Engineer: Which surface of the target, a bacterial core-binding (CB) domain-containing protein, does this antibody Fv cover?
The target sequence is MNERTLKEYHLEWEDFNIYAKHILNKNIKEIEEEDIILYSEVLELMGFSKRSIRTKLTRIRNIMKEQRS
The starting design is VH: EVQLLESGPGLVKPSQTLSLTCTVSGGSITGRREAWSWIRQHPGKGLEWIGYITYKGSTKYNPSLKSRVAMSVDTSKNQFSLTLSSVTAADTAVYYCARNELLLIKIDIWGQGTLVTVSS VL: DIQMTQSPSSLSASVGDRVTIACRASQSVFSVLNWYQQKPGKAPKLLIYAASNLQSGVPSRFSGSGSGTDFTLTISSVRPEDFATYFCQQANFSPYTFGQGTKVDIK

A model of the two together, with the target as the first chain:
């Protein structure tokens, strides 16, 4: 994983955590799939493509799976 | 500290096009977490969201105004602009530019507002 | 369009009073509801975002609650500087619509 990709991954996770804390009022352990779908609408507003959004959501799901294992 | 300032003519004749520019200082317009909004307030009335534009040029407009509204962004000048065509007296209002924070879904910074009067 | 209805349209309060302002949406906006304060001749100022989050720099006497269609802004102990008009705004569905405002007069 190159430095640019690692940086993007870290920023994506930070944004999701900010959203979960302030908009959803949930800890990461409380996040449900419906919450991730709602977050995808925020990513659309930010102008990301459908493919980019799918990739970002997959990364978020993978991080949560690792932290819950 | 980010500040927003509206500029443009305060008087516009009916049927003409209203044009306003918002200059952003103390920060860059080029963040993906922000959209740049126009909101207006009619005399003695409430607030009406006109629309916003992102720094990449993506727009969202109030459907009630969509046929007459256009927005643009000039990142080299750190500015965004509004045009409203075919104006009538009903378009007389104080026009605000503002920053929408997209992640937390809030309008967190407002310009001071500029009165635009539509009159013969 | 989602209509936002505030009540009351105006009220008067003495310094130290608890003030509550209601905002009702014509359909659910979940928790994506903001509150703004506007003093005469000034631009609106954000107070509360996402129904209950206090914006940085806003006094803790301001609080928000609610979800779905019914929301409340509370000023726990009104001060003279709280004389203003207050607006709610839903930000979940375009067009992002504002309530008609509630004018608070301080005696």
């Amino acid at each position: 994983m190159n430095e640019r990709t690692l940086k993007e991954y870290h920023l994506e996770w930070e944004d999701f955590n900010i959203y979960a804390k302030h908009i959803l009022n949930k800890n990461i352990k409380e996040i449900e799939e419906e919450d991730i779908i709602l977050y995808s609408e925020v990513l659309e507003l930010m102008g990301f493509s459908k493919r980019s959004i799918r990739t970002k959501l997959t990364r978020i799901r993978n991080i949560m799976k690792e932290q819950r294992s | 500290e980010v500040q927003l300032l509206e500029s443009g003519p305060g008087l516009v004749k009916p049927s003409q096009t209203l044009s306003l520019t918002c200059t952003v200082s103390g920060g860059s317009i080029t963040g993906r977490r922000e959209a740049w909004s126009w909101i207006r307030q009619h005399p003695g009335k409430g607030l009406e969201w006109i629309g916003y534009i992102t720094y990449k040029g993506s727009t969202k407009y109030n459907p009630s105004l969509k046929s007459r509204v256009a927005m643009s962004v000039d990142t080299s000048k750190n500015q965004f602009s509004l045009t409203l065509s075919s104006v009538t007296a009903a378009d007389t209002a104080v026009y605000y530019c503002a920053r929408n924070e997209l992640l937390l879904i809030k309008i967190d910074i407002w310009g001071q507002g500029t009165l635009v009067t539509v009159s013969s | 369009d989602i209509q936002m209805t505030q009540s009351p349209s105006s009220l008067s309060a003495s310094v130290g009073d608890r003030v509550t302002i209601a905002c009702r949406a014509s359909q659910s906006v979940f928790s994506v509801l903001n509150w703004y304060q506007q003093k005469p001749g000034k631009a609106p100022k954000l107070l509360i975002y996402a129904a209950s989050n206090l914006q940085s720099g806003v006094p803790s006497r301001f609080s928000g609650s609610g979800s779905g269609t019914d929301f409340t802004l509370t000023i726990s102990s009104v001060r003279p500087e709280d004389f203003a008009t207050y607006f709610c705004q839903q930000a979940n569905f375009s067009p992002y619509t504002f309530g008609q405002g509630t004018k608070v007069d301080i005696k």

Analyst: It covers a mostly helical patch, including the nonpolar I18, I23 and M46, with D15, Y19, H22 and the loop residue F48. Numbering runs sequentially along each chain. All structures and outcomes here are model predictions, and experiments might show different binding effects.

Engineer: What does a mutant with VH R32->G and L103->A do? R32 rests against target F48, and L103 against target D15, I18, Y19 and M46.

Analyst: The modelled interaction gets much weaker, with no reliable placement of the antibody. Both mutations remove contact surface, so their effects can't be separated. The starting design remains the parent, the best so far, on which each mutant is built.

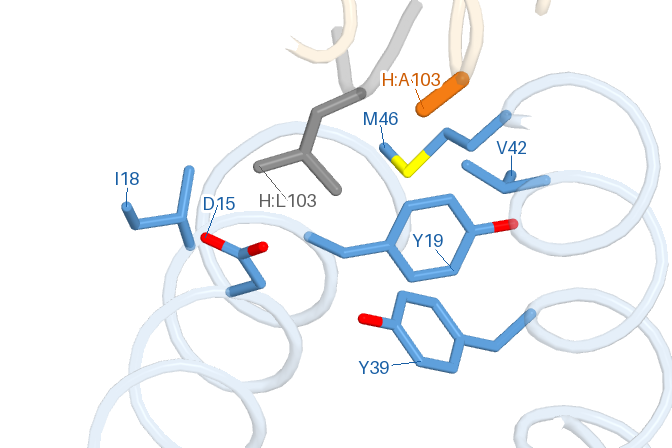
VH L103->A is overlaid on the parent's pose near target I18, Y19 and M46, with the old side chain gray, the new one orange and target residues blue. Only one of the repeated predictions is pictured each time, with dashes for its possible hydrogen bonds; the text goes by what most predictions agree on, which may be fewer bonds.

Engineer: What about VH R32->H with R33->K? R32 touches target F48, while R33 forms a salt bridge with target D15.

Analyst: The modelled interaction becomes much stronger, and this mutant is the new parent. H32 still meets F48, while K33 keeps the salt bridge and adds contact with target M46. Lysine may suit a spot where its charge reaches an acid and its carbon chain lies against methionine, but neither mutation can take sole credit.

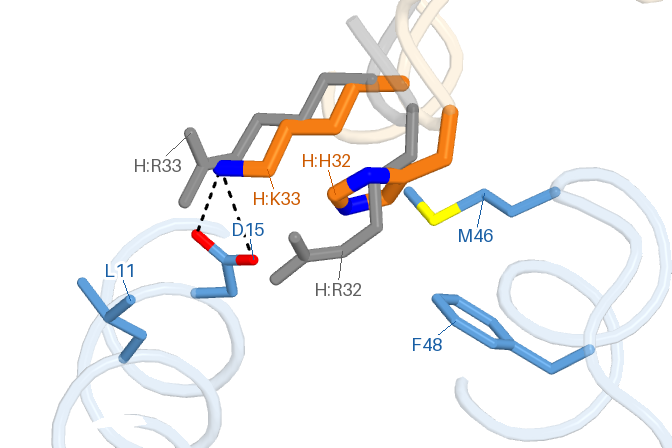
VH R32->H and R33->K are shown with target D15, M46 and F48.

Engineer: VH L104, in CDR-H3, sits against target I18, H22 and I23. How does L104->K fare?

Analyst: It makes the modelled interaction far weaker, leaving no trustworthy pose. A charge between isoleucines would probably lose water without gaining a partner.

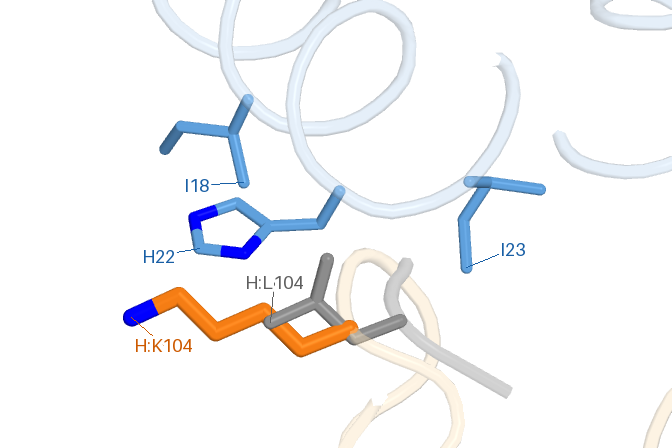
VH L104->K is shown with target I18, H22 and I23.

Engineer: And VH L102->Y with L103->F? L102 contacts target M46, and L103 lies across target D15, I18, Y19 and M46.

Analyst: The modelled interaction weakens sharply, and the binding arrangement becomes uncertain. Neighbouring aromatic rings may be too bulky, though either one could be responsible.

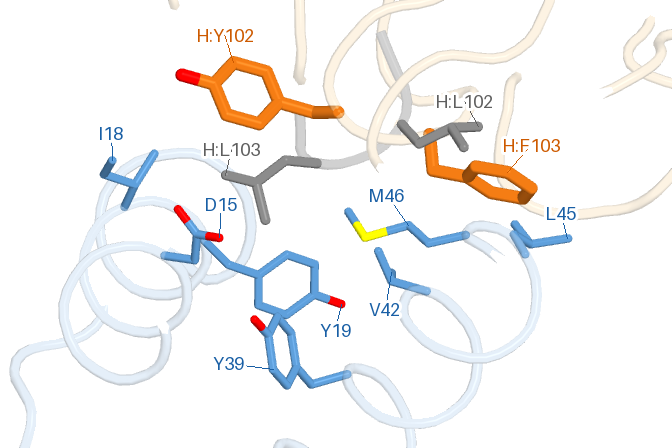
VH L102->Y and L103->F are overlaid on the parent's pose near target I18, Y19 and M46.

Engineer: Suppose only VH L102, beside target M46, changes, with L102->M.

Analyst: The modelled interaction gets weaker. M102 reaches target L45 as well as M46, but VH K33 loses its M46 contact. The longer, more flexible side chain may disturb how these residues fit together.

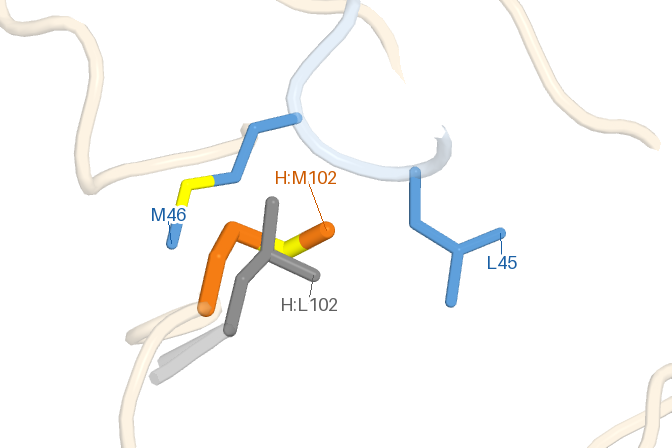
VH L102->M is shown with target L45 and M46.

Engineer: In CDR-L1, VL S31 only grazes target I23. What happens with S31->T?

Analyst: The modelled interaction gets stronger, so T31 is carried forward. It hydrogen-bonds to the backbone of I23, and VL F30 now lies against target I23 and L24, although VH I105 largely withdraws from I23. Threonine's branch may hold its hydroxyl in position and help seat the loop.

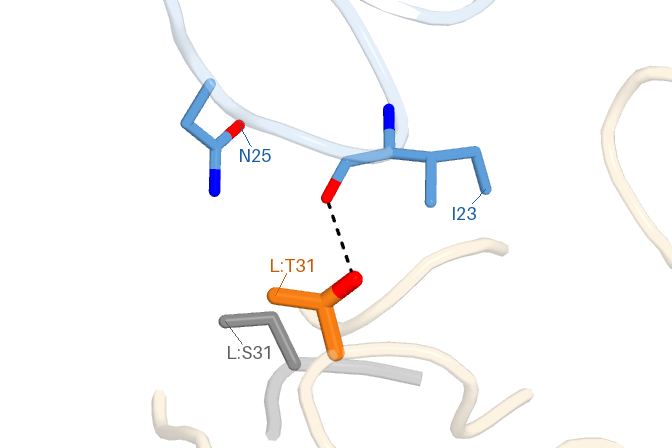
VL S31->T is shown with target I23 and N25.

Engineer: How about VH L104->T with VL N53->L? L104 touches target I18, H22 and I23, while N53 rests on H22 and hydrogen-bonds to its side chain and backbone.

Analyst: The result is a far weaker modelled interaction, without a dependable pose. Threonine offers less nonpolar surface, and leucine's side chain cannot form hydrogen bonds. Either loss could matter.

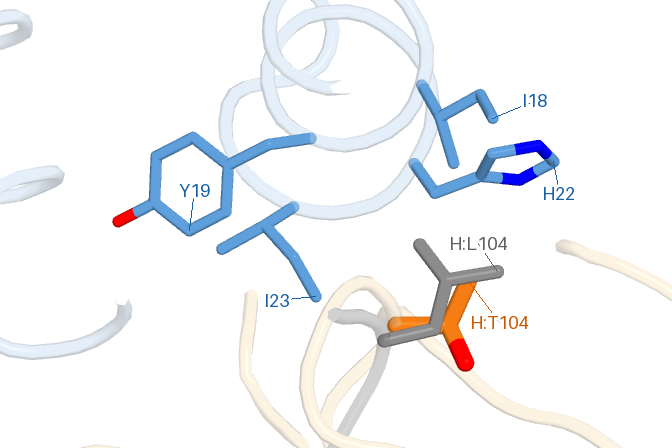
VH L104->T is shown with target I18, Y19, H22 and I23.

Engineer: What if VH L104->Q alone alters that contact with target I18, H22 and I23?

Analyst: The modelled interaction gets much weaker. Q104 keeps I18 and H22 but loses I23. VL F30 also leaves I23, and VH K33 leaves target M46. VH I105 returns to I23 and VL Y49 gains a hydrogen bond to H22, without making up the difference. Even uncharged, a polar group seems poorly suited to this nonpolar spot.

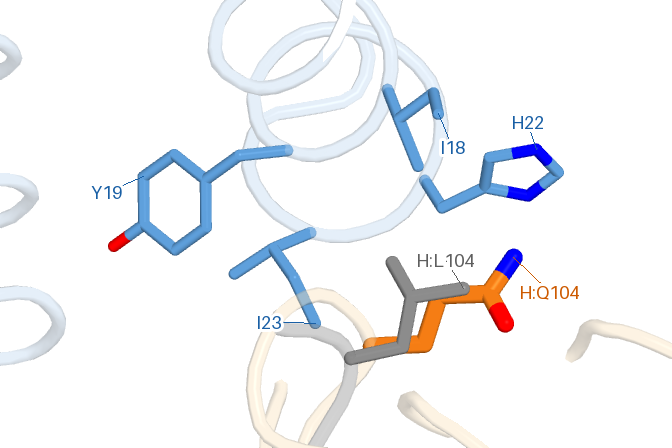
VH L104->Q is shown with target I18, Y19, H22 and I23.

Engineer: VH I105 just brushes target I23 in the parent. What does I105->L do?

Analyst: It strengthens the modelled interaction, and this mutant becomes the parent. L105 makes only glancing contact with target L45, so the contacts don't explain the gain.

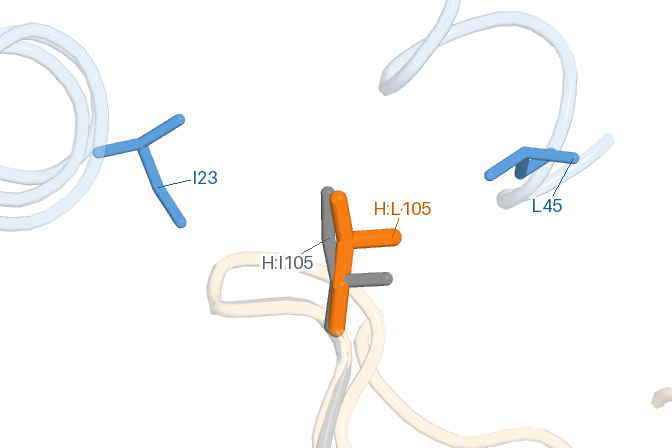
VH I105->L is shown with target I23 and L45.

Engineer: Consider VH Y52->F with VL T31->I. Y52 skims target L45, and T31 hydrogen-bonds to the backbone of target I23.

Analyst: The modelled interaction is much weaker. F52 still skims L45, while I31 touches I23 without the hydrogen bond. Losing that bond is a plausible cause, but the tyrosine hydroxyl disappears in the same mutant.

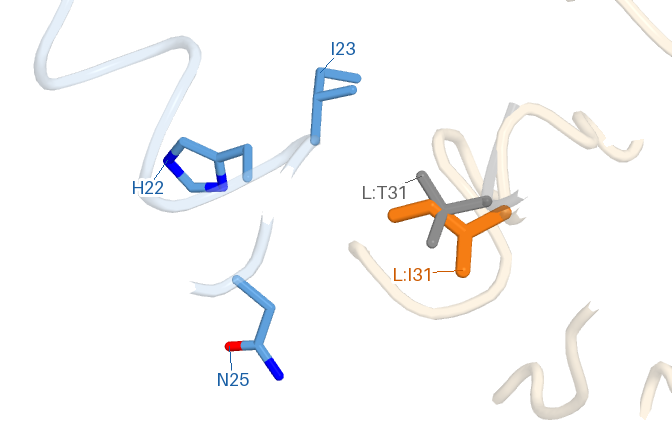
VL T31->I is shown with target H22, I23 and N25.

Engineer: In the current parent, VH L103 nestles against target D15, I18 and M46. What comes of L103->W?

Analyst: A much weaker modelled interaction, and no convincing placement. Tryptophan is hydrophobic, but its rigid double ring probably doesn't fit the space leucine occupies.

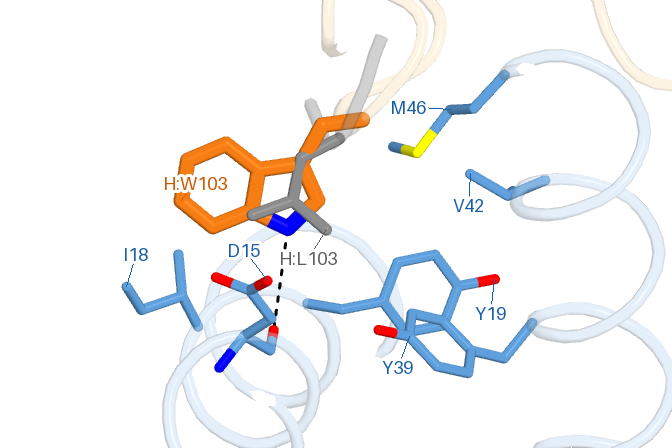
VH L103->W is shown with target D15, I18, Y19 and M46.

Engineer: And VH L103->R, at the same contact with target D15, I18 and M46?

Analyst: The modelled interaction again gets far weaker, and the pose is unresolved. D15 might look like a partner, but VH K33 already pairs with it. Arginine is probably too long and polar for the space beside I18 and M46.

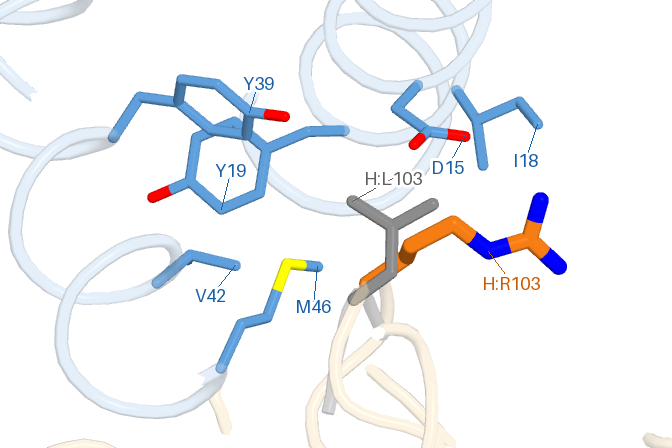
VH L103->R is shown with target D15, I18, Y19 and M46.

Engineer: How does VH L102->R go, replacing the leucine against target M46?

Analyst: The modelled interaction weakens greatly. R102 touches M46 and target L45 and hydrogen-bonds to the L45 backbone, yet VH K33 loses M46. As with methionine, the extra reach seems to cost a neighbour its fit, and a charge beside nonpolar residues may add a penalty.

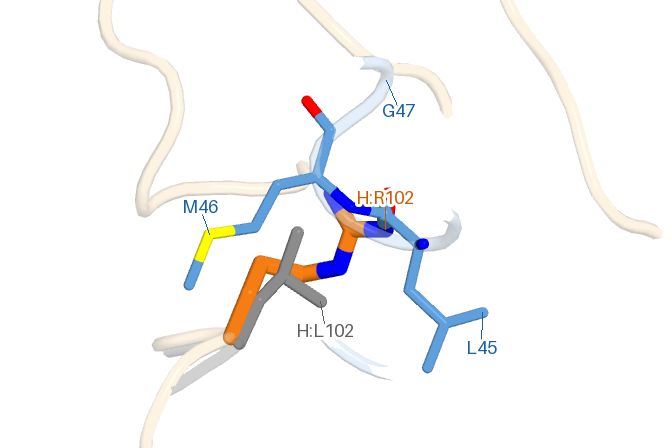
VH L102->R is shown with target L45, M46 and G47.

Engineer: What about VH L102->P at that M46 contact?

Analyst: Here the modelled interaction gets much weaker. P102 meets target L45 and M46, VH A35 and Y52 settle against L45, and VH T54 reaches target G47. Meanwhile VH K33 loses M46, VH L104 loses target I18, and VL F30 loses target I23. Proline may reshape the loop and shift the antibody, trading useful contacts for less useful ones.

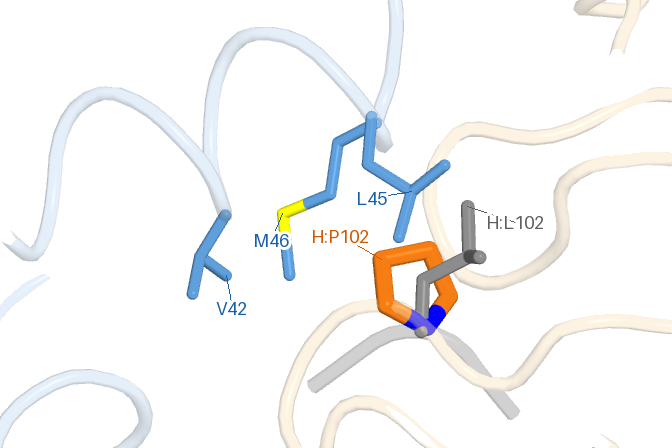
VH L102->P is shown with target V42, L45 and M46.

Engineer: Take VH H32->I with Y52->N. H32 leans on target F48, and Y52 lightly touches target L45.

Analyst: The modelled interaction is essentially unchanged, and the parent stays. I32 keeps the F48 contact, while N52 has no persistent target partner. Both positions look tolerant, though opposing effects could be cancelling.

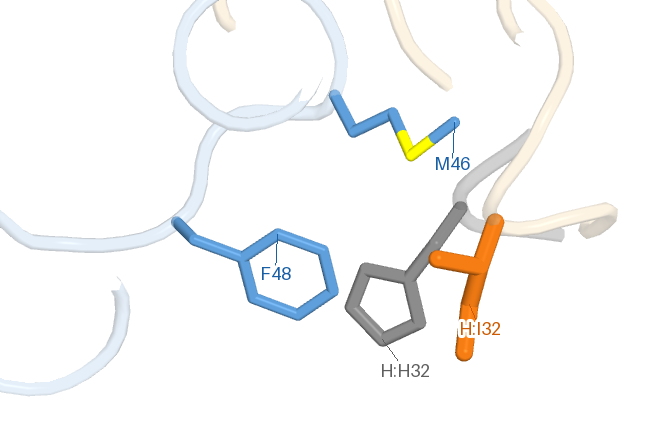
VH H32->I is shown with target M46 and F48.

Engineer: How does VH L104->F fare where leucine meets target I18, H22 and I23?

Analyst: The modelled interaction becomes far weaker, with no credible pose. Since lysine and glutamine also fare poorly, this site seems to need leucine's size and shape as well as its nonpolar character.

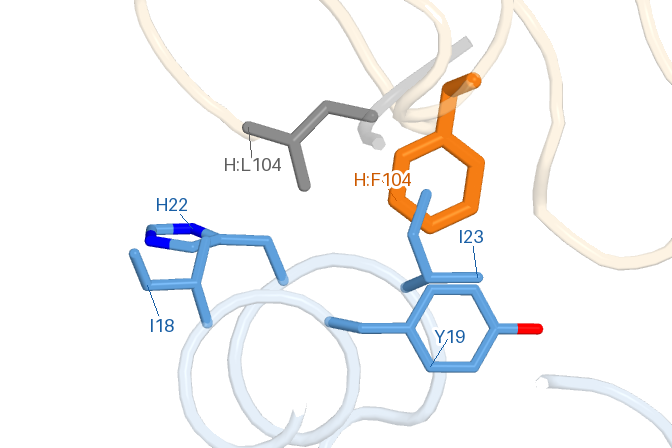
VH L104->F is overlaid on the parent's pose near target I18, H22 and I23.

Engineer: And VH L103->F by itself, in place of the leucine touching target D15, I18 and M46?

Analyst: That leaves the modelled interaction much weaker and the placement uncertain. In this parent, phenylalanine is disruptive without tyrosine at VH 102. Like tryptophan and arginine, it probably exceeds the available room.

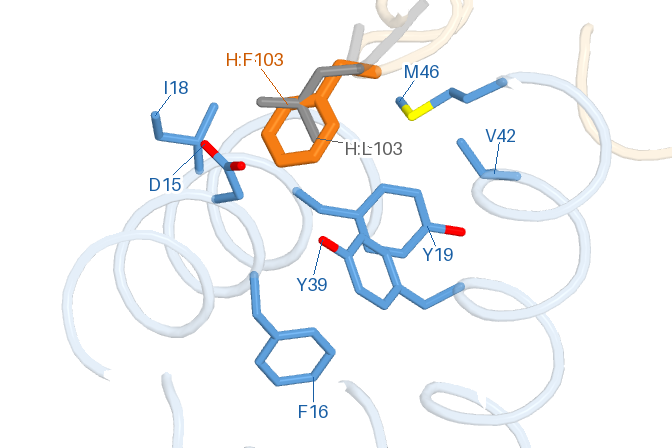
VH L103->F is shown with target D15, I18, Y19 and M46.

Engineer: Which design is best overall?

Analyst: The one carrying VH R32->H, R33->K and I105->L, with VL S31->T. Its modelled interaction is much stronger than the starting design's, and its interface is predicted with confidence.
Its sequence is VH: EVQLLESGPGLVKPSQTLSLTCTVSGGSITGHKEAWSWIRQHPGKGLEWIGYITYKGSTKYNPSLKSRVAMSVDTSKNQFSLTLSSVTAADTAVYYCARNELLLLKIDIWGQGTLVTVSS VL: DIQMTQSPSSLSASVGDRVTIACRASQSVFTVLNWYQQKPGKAPKLLIYAASNLQSGVPSRFSGSGSGTDFTLTISSVRPEDFATYFCQQANFSPYTFGQGTKVDIK

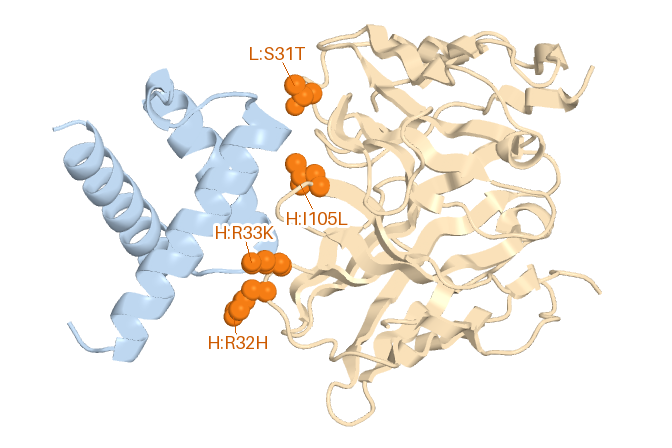
The final complex is shown with the target pale blue, the binder pale orange and the side chains that differ from the start as orange spheres.

Engineer: So what does this target want from a binder?

Analyst: The predictions favor a run of leucines in VH: L102 against target M46, L103 against D15, I18 and M46, and L104 against I18, H22 and I23. They also prefer leucine to isoleucine at VH 105, for unclear reasons.

Around that core, they favor specific polar contacts. VH K33 pairs with target D15 while touching M46, VL T31 bonds to the target I23 backbone, and VL N53 bonds to target H22, though N53 is never changed alone. VL F30 supplies an aromatic ring against target I23 and L24, as VL Y49 does against H22. VH 32 appears more flexible in its needs, with histidine or isoleucine covering target F48.

The predictions argue against aromatic or charged side chains at VH 103 and 104, glutamine at 104, and longer side chains or proline at 102. They also warn against gaining contact with target L45 at the expense of the fit around I18, I23 and M46.